# Tuning a nanobody against an anti-sigma factor antagonist

The target is an anti-sigma factor antagonist from Negativicutes.

Target sequence: MHYGDKKEKNGSALTLTLIGKLSVLEAKELSKVVDEELSDVNDLTLDLKELTYVSSAGLRVLLTAQNIMDDAGGTMKLLNVSPFIMDVLKLTGFNKFMNIEN

Starting nanobody, numbered sequentially along the chain: EVQLLESGGGEVQPGGSLRLSCAASGFTVDDYLMSWYRQAPGKQREWVSVIFDDGSTRYAESVKGRFTISRDNAKNTLYLQMSSLRAEDTAVYYCAKISLSYGGKNNKALQYWGQGTLVTVKP

Folding the sequences together gives this model.
Amino acid sequence: MHYGDKKEKNGSALTLTLIGKLSVLEAKELSKVVDEELSDVNDLTLDLKELTYVSSAGLRVLLTAQNIMDDAGGTMKLLNVSPFIMDVLKLTGFNKFMNIEN
Amino acid sequence: EVQLLESGGGEVQPGGSLRLSCAASGFTVDDYLMSWYRQAPGKQREWVSVIFDDGSTRYAESVKGRFTISRDNAKNTLYLQMSSLRAEDTAVYYCAKISLSYGGKNNKALQYWGQGTLVTVKP
């Protein structure tokens, strides 16, 4: 977790709020949460309302999270995706396999 | 400066195979996100596959298990190996370079793509 992000867990539902940019350093911190904290999560939510940028490293971590949730039979969704982030997701094909709720 | 030249398209029977190539100049393919797209007549352009700068890959569900994206960094070339081709795979195929720039409140996502190569799968 990088500064400004937050985690909210309610039973098997986990919400991660990501703020600012998700570049190499931020992706590294998020990767630790994804690798270490999803084992008992059935419903993963990423709130991207205040996320303004994502790099290729950030996209890879989002992909890893989606794969973990798929393999576990759970769900993952992205909330409040800004126009710029939506453009990036469309350009990289992520919008075809991720659940995006605005 | 950025140029992408797709080749390798042609006519093929159902169940056949083709390998598409995308020769790049003006940048190094392994430094960027590279994708394949396709556009069938009268349809919107659709994403087919992506290869990340670390070599990891992802595919559209409609082509998963049949198509393989790869690159040859010595030749600065992106590839799409297509097998078990079906009529619905008929389209113009485009490769694309995706450039993402952080600028605070002026972030940019730019896509550069070539003129495409036609793949026709005969009925």

All structures and binding effects here are predicted by a model, not measured in experiments.

## Candidate 1

Q: What happens with tyrosine in place of Thr57 in the binder's CDR2 loop and glutamate in place of Tyr102 in CDR3?

A: Predicted affinity increases, making this the incumbent, the design that later swaps build on. Glu102 keeps tyrosine's packing against target Lys21 and Tyr53 and adds a salt bridge to the lysine. Tyr57 merely grazes target Leu63. The charge pair plausibly helps, though neither swap is tested alone.

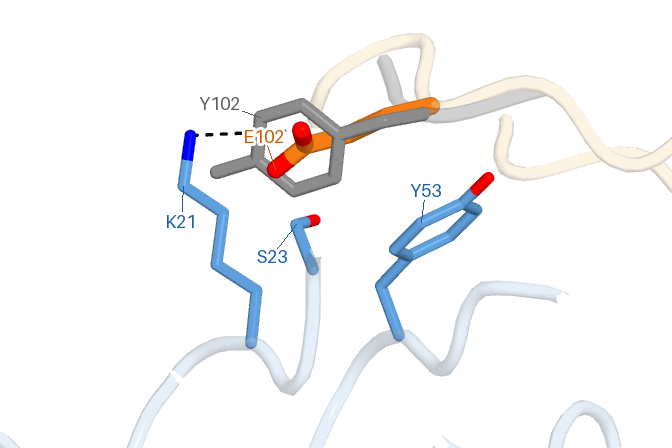
Glutamate (orange) in place of Tyr102 (gray), with target Lys21, Ser23 and Tyr53 (blue). Each close-up shows one of several predicted models, with close polar atoms joined by dashes; the text counts only contacts that most of the models share.

## Candidate 2

Q: How about glycine in place of Ser101 and glutamine in place of Lys108, both in CDR3?

A: The candidate scores far below the incumbent. The original residues only brush target Tyr53 and Phe84, but their neighbours suffer: binder Glu102 stops packing against target Lys21, and binder Asn107 against target Phe84. Flexible glycine may loosen the loop.

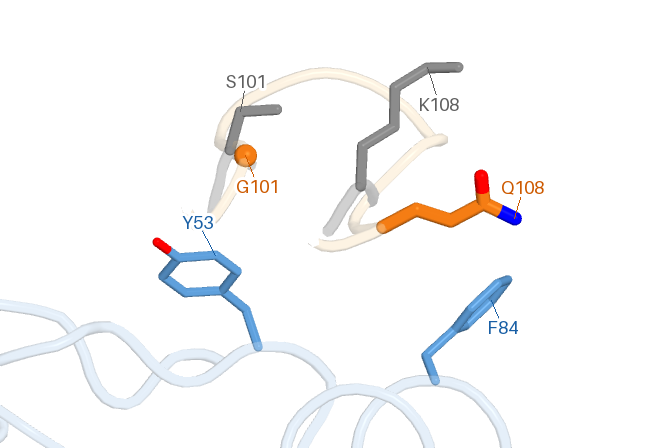
Glycine in place of Ser101 and glutamine in place of Lys108, with target Tyr53 and Phe84.

## Candidate 3

Q: What does aspartate in place of Ser101 do?

A: It is predicted to diminish binding. Asp101 gains a backbone hydrogen bond to target Tyr53, but binder Leu100 loses both its bond and its packing there, apparently a poor trade.

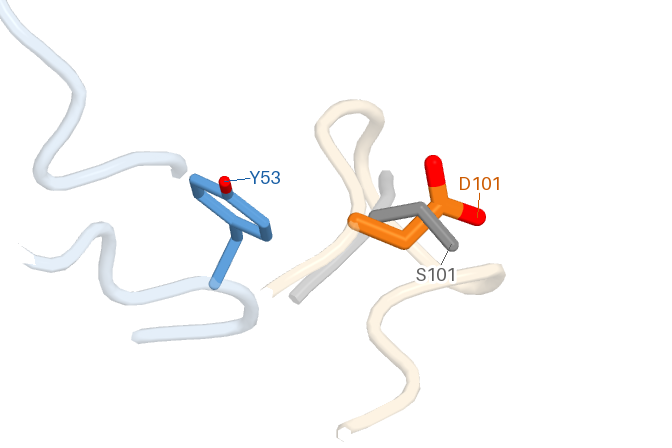
Aspartate in place of Ser101, with target Tyr53.

## Candidate 4

Q: And isoleucine in place of Leu100 in CDR3?

A: Predicted affinity is about unchanged, and leucine stays. Isoleucine gives up target Ser55 but retains the contacts with target Tyr53 and Val88, suggesting that either hydrophobic shape serves here.

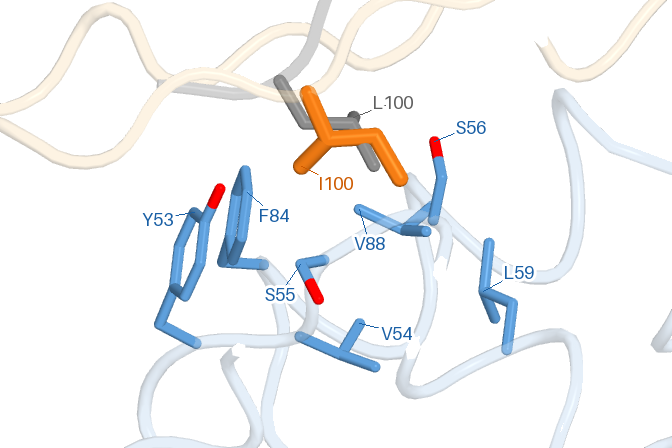
Isoleucine in place of Leu100, with target Tyr53, Ser55 and Val88.

## Candidate 5

Q: What follows from aspartate in place of Arg58 in CDR2 and tryptophan in place of Asn107 in CDR3?

A: Predicted affinity decreases sharply. In the incumbent, Arg58 lies against target Leu63 and Phe97, while Asn107 bonds to the backbone of target Thr52. The candidate cannot be placed reliably on the target, so its contacts offer no explanation.

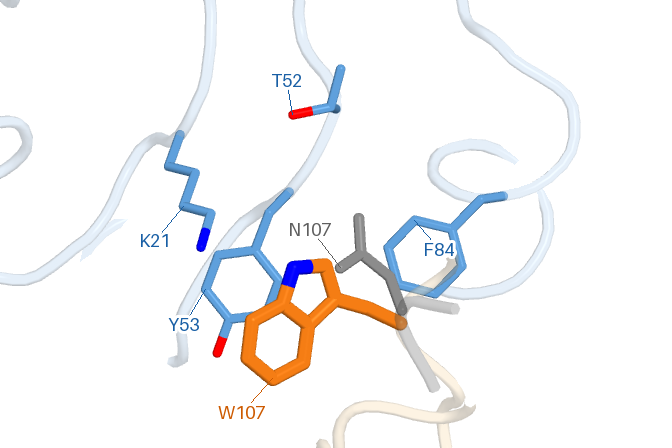
Tryptophan in place of Asn107, with target Thr52, Tyr53 and Phe84.

## Candidate 6

Q: What about tyrosine in place of Glu102 and phenylalanine in place of Gln111 in CDR3?

A: This candidate is predicted to bind more weakly. Phe111 meets target Leu91, as glutamine does. Tyr102 gains a backbone hydrogen bond to target Tyr53 but forfeits the salt bridge to target Lys21, a possible cause that the paired swaps cannot isolate.

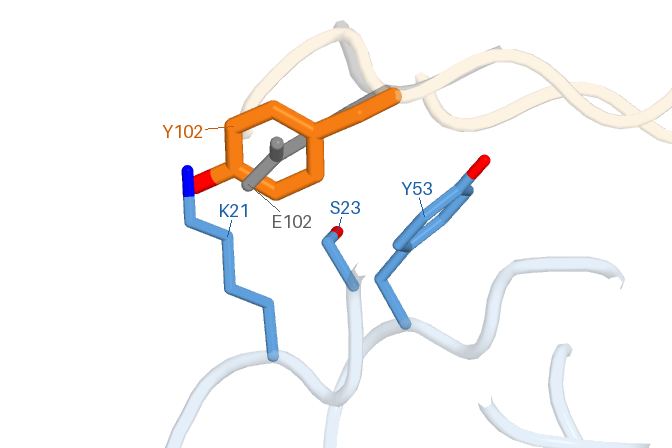
Tyrosine in place of Glu102, with target Lys21, Ser23 and Tyr53.

## Candidate 7

Q: What if CDR2 takes asparagine in place of Phe52 and glutamine in place of Arg58, while CDR3 takes tyrosine in place of Ile98?

A: Together they are predicted to boost binding, and all are kept. The binder shifts on the target. Asn52 hydrogen-bonds to target Arg60, giving up phenylalanine's contacts with target Leu59 and Phe94. Gln58 preserves the packing against target Leu63 and Phe97 while its amide bonds to target Asn67 and Asp70. Position 98 moves from target Leu91 to Thr92. The added hydrogen bonds may outweigh the lost packing.

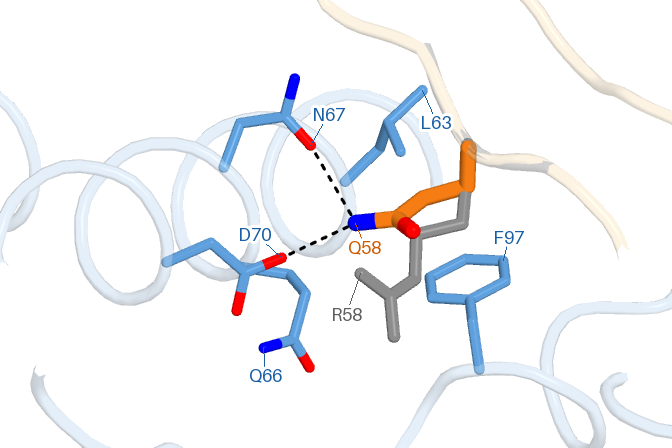
Glutamine in place of Arg58, with target Leu63, Asn67, Asp70 and Phe97, and the old binder overlaid on the new pose.

## Candidate 8

Q: How does CDR3 fare with aspartate in place of both Ser99 and Ser101?

A: The candidate scores above the incumbent and replaces it. Position 99 still only skims target Ser56. Asp101 exchanges serine's backbone bond to target Tyr53 for hydrogen bonds to target Ser55 and the Ser56 backbone, good partners for a carboxylate. The contrast with candidate 3 may reflect the shifted pose or the accompanying Asp99.

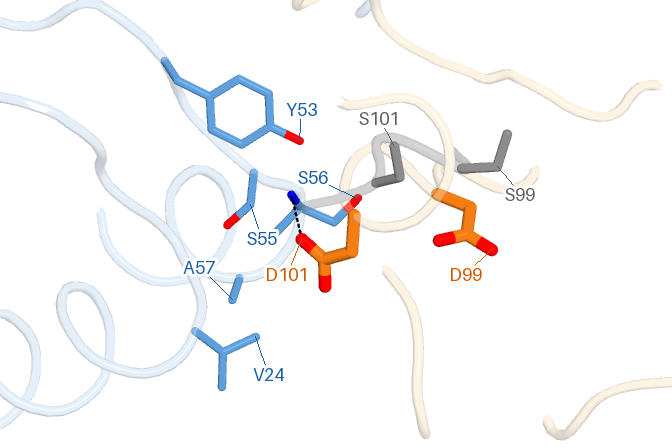
Aspartate in place of Ser99 and Ser101, with target Tyr53, Ser55 and Ser56.

## Candidate 9

Q: What comes of phenylalanine in place of Asn52 and tyrosine in place of Asp101?

A: The pair is predicted to diminish binding greatly. The pose shifts, and Phe52 reaches target Leu59, Leu63 and Phe94. However, the two positions lose their hydrogen bonds to target Arg60, Ser55 and Ser56, which aromatic bulk seemingly cannot replace.

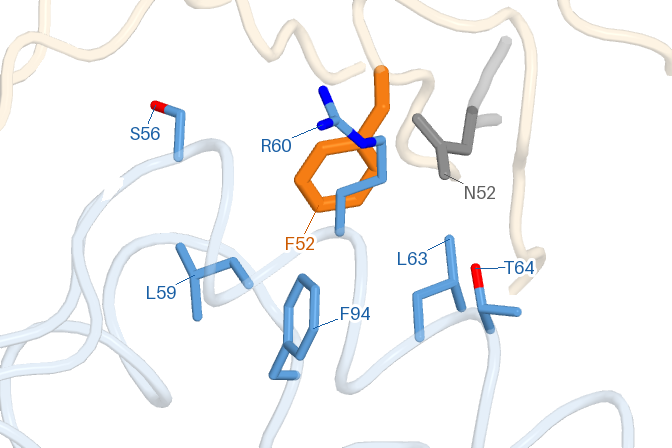
Phenylalanine in place of Asn52, with target Leu59, Arg60, Leu63 and Phe94.

## Candidate 10

Q: What does leucine in place of Asp101 do?

A: Predicted affinity decreases. Leucine's backbone bonds to target Tyr53, but its nonpolar side chain cannot reproduce aspartate's bonds to target Ser55 and Ser56, which probably matter in this pose.

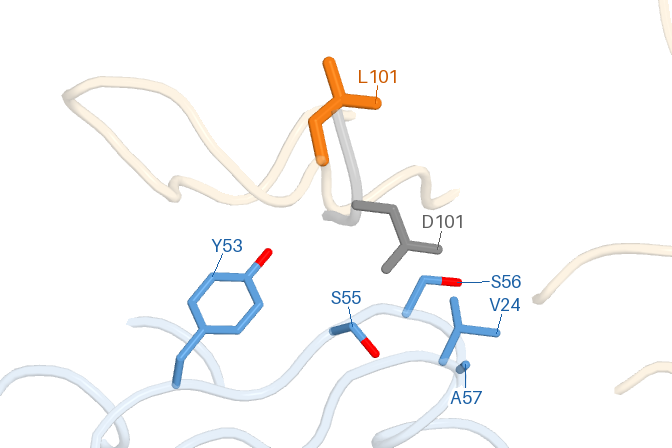
Leucine in place of Asp101, with target Tyr53, Ser55 and Ser56.

## Candidate 11

Q: And leucine in place of Gln58 in CDR2?

A: It scores far below the incumbent. No dependable pose emerges, so the reason is uncertain, but leucine lacks the amide that bonds to target Asn67 and Asp70.

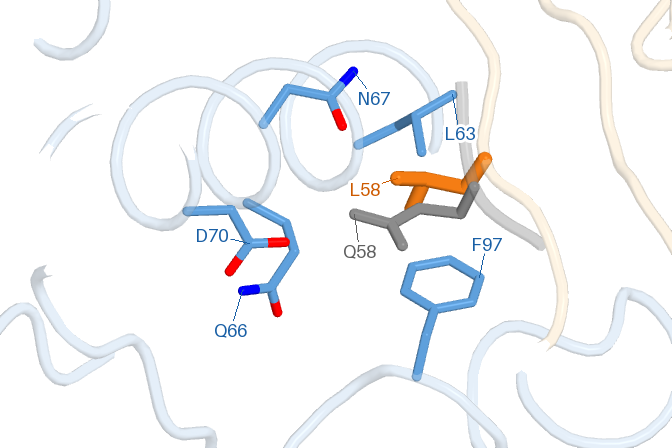
Leucine in place of Gln58, with target Leu63, Asn67, Asp70 and Phe97.

## Candidate 12

Q: What happens with tryptophan in place of Asp53 in CDR2?

A: The candidate is predicted to bind more weakly. The salt bridge to target Arg60 disappears, and the large ring hardly meets that residue, apparently offering little in return.

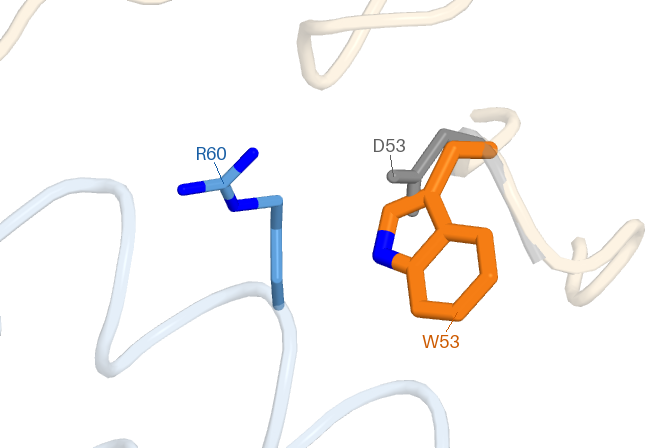
Tryptophan in place of Asp53, with target Arg60.

## Candidate 13

Q: How about arginine in place of Gln58?

A: Predicted affinity decreases steeply. Arginine keeps a hydrogen bond to target Asn67 and forms a salt bridge with target Asp70. Yet both this position and binder Val50 lose target Leu63, and binder Tyr57 loses its backbone bond to target Asn67. The longer side chain may disturb the surrounding fit.

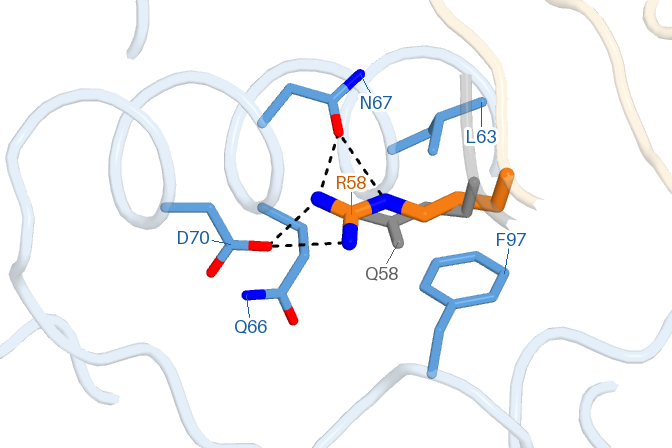
Arginine in place of Gln58, with target Leu63, Asn67, Asp70 and Phe97.

## Candidate 14

Q: What if CDR2 carries tyrosine in place of both Val50 and Ser56?

A: It is predicted to bind much more weakly. Both original residues sit against target Leu63, where two large rings might not fit, but the modelled placement is too uncertain to tell.

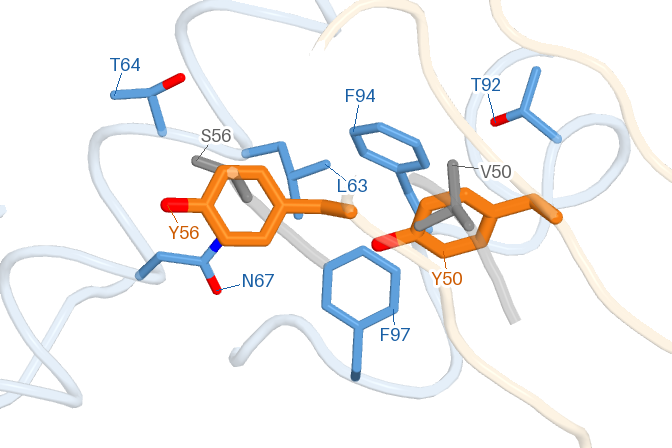
Tyrosine in place of binder Val50 and Ser56, with target Leu63, Asn67 and Phe97.

## Candidate 15

Q: What about leucine in place of the binder's Ser56?

A: This swap is predicted to diminish binding. Its packing moves from target Leu63 to Thr64, while binder Asp54 loses its hydrogen bond to that threonine and binder Asn52 loses target Arg60. Leucine may crowd these polar contacts.

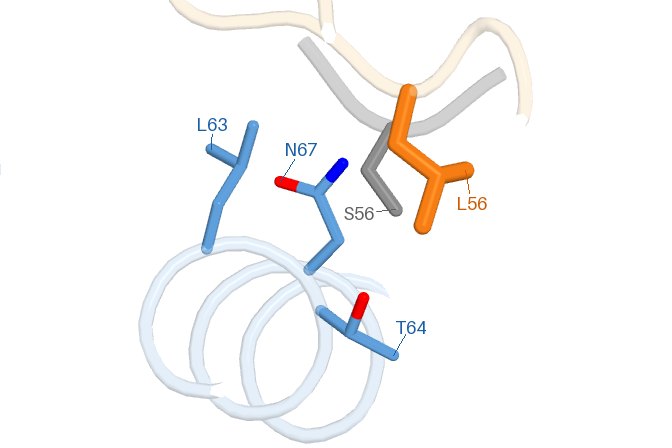
Leucine in place of binder Ser56, with target Leu63, Thr64 and Asn67.

## Candidate 16

Q: What does phenylalanine in place of Asn52 do alone?

A: It scores far below the incumbent. The ring gains target Leu59, Leu63 and Phe94 but sacrifices the hydrogen bond to target Arg60. As the pose shifts, binder Leu33 loses target Leu59, Arg60 and Phe94, suggesting that the ring takes over a surface Leu33 already covers.

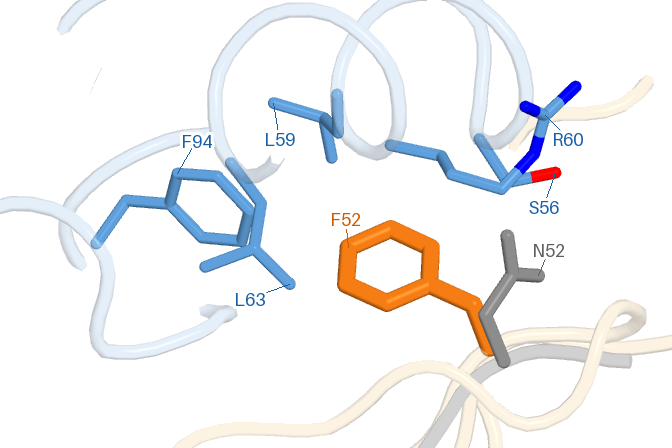
Phenylalanine in place of Asn52, with target Leu59, Arg60, Leu63 and Phe94, and the old binder overlaid on the new pose.

## Candidate 17

Q: How does CDR3 fare with threonine in place of Leu100 and tyrosine in place of Lys108?

A: Predicted affinity decreases. Tyr108 gains packing against target Phe84 and Val88. Thr100 keeps only target Ser55, losing leucine's backbone bonds and its packing against target Ser56, Leu59 and Val88. That loss may outweigh the gain.

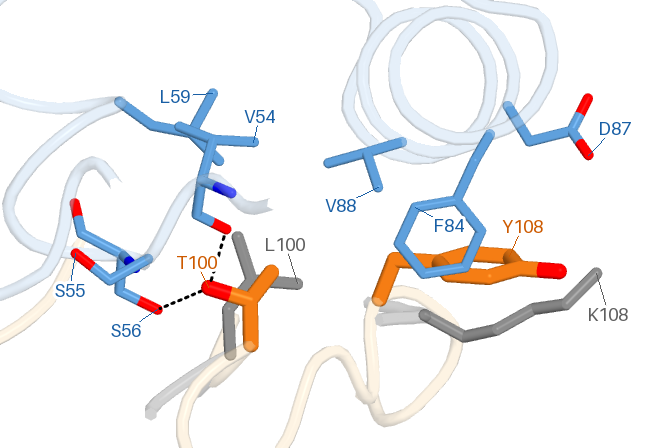
Threonine in place of Leu100 and tyrosine in place of Lys108, with target Ser55, Leu59, Phe84 and Val88.

## Candidate 18

Q: What follows from threonine in place of Asp53?

A: The candidate is predicted to bind more tightly and becomes the incumbent. Packing against target Arg60 replaces the salt bridge, while binder Asn52 switches its bond to that arginine's backbone and gains target Leu63. Unlike tryptophan, compact threonine may let the loop settle closer.

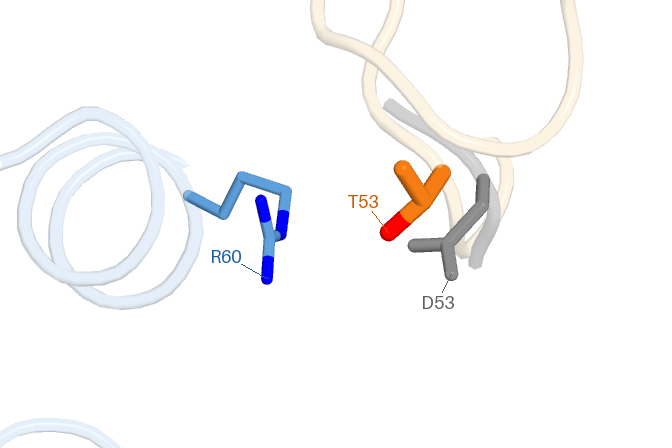
Threonine in place of Asp53, with target Arg60.

## What this target wants

Candidate 18 is the best overall, scoring far above the start with a confidently predicted interface. It carries the new residues Asn52, Thr53, Tyr57, Gln58, Tyr98, Asp99, Asp101 and Glu102.

Final sequence: EVQLLESGGGEVQPGGSLRLSCAASGFTVDDYLMSWYRQAPGKQREWVSVINTDGSYQYAESVKGRFTISRDNAKNTLYLQMSSLRAEDTAVYYCAKYDLDEGGKNNKALQYWGQGTLVTVKP

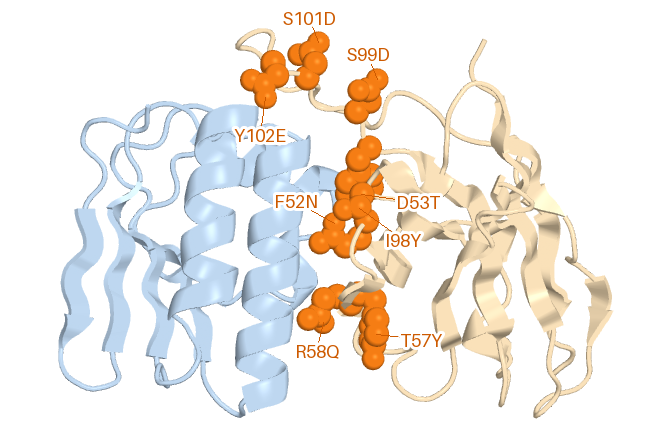
The final complex, with the target pale blue, the binder pale orange and changed side chains as orange spheres.

In CDR2, the predictions favor modestly sized polar residues that also pack: Asn52 and Thr53 at target Arg60, and Gln58 spanning target Leu63, Phe97, Asn67 and Asp70. Binder Leu33, Trp47, Val50 and Tyr98 cover the adjoining, largely hydrophobic surface.

In CDR3, they favor a leucine-sized hydrophobic residue at 100, aspartate at 101 and, less certainly, glutamate at 102. The acidic residues' partners vary: in the final model, Asp101 makes only a backbone bond to target Tyr53, and Glu102 bonds to target Ser23.

In this pose, the predictions disfavor phenylalanine at binder position 52, tryptophan at 53, leucine at 56 or 101, and leucine or arginine at 58. A new salt bridge or larger hydrophobic contact tends not to pay when neighbouring residues lose their hold.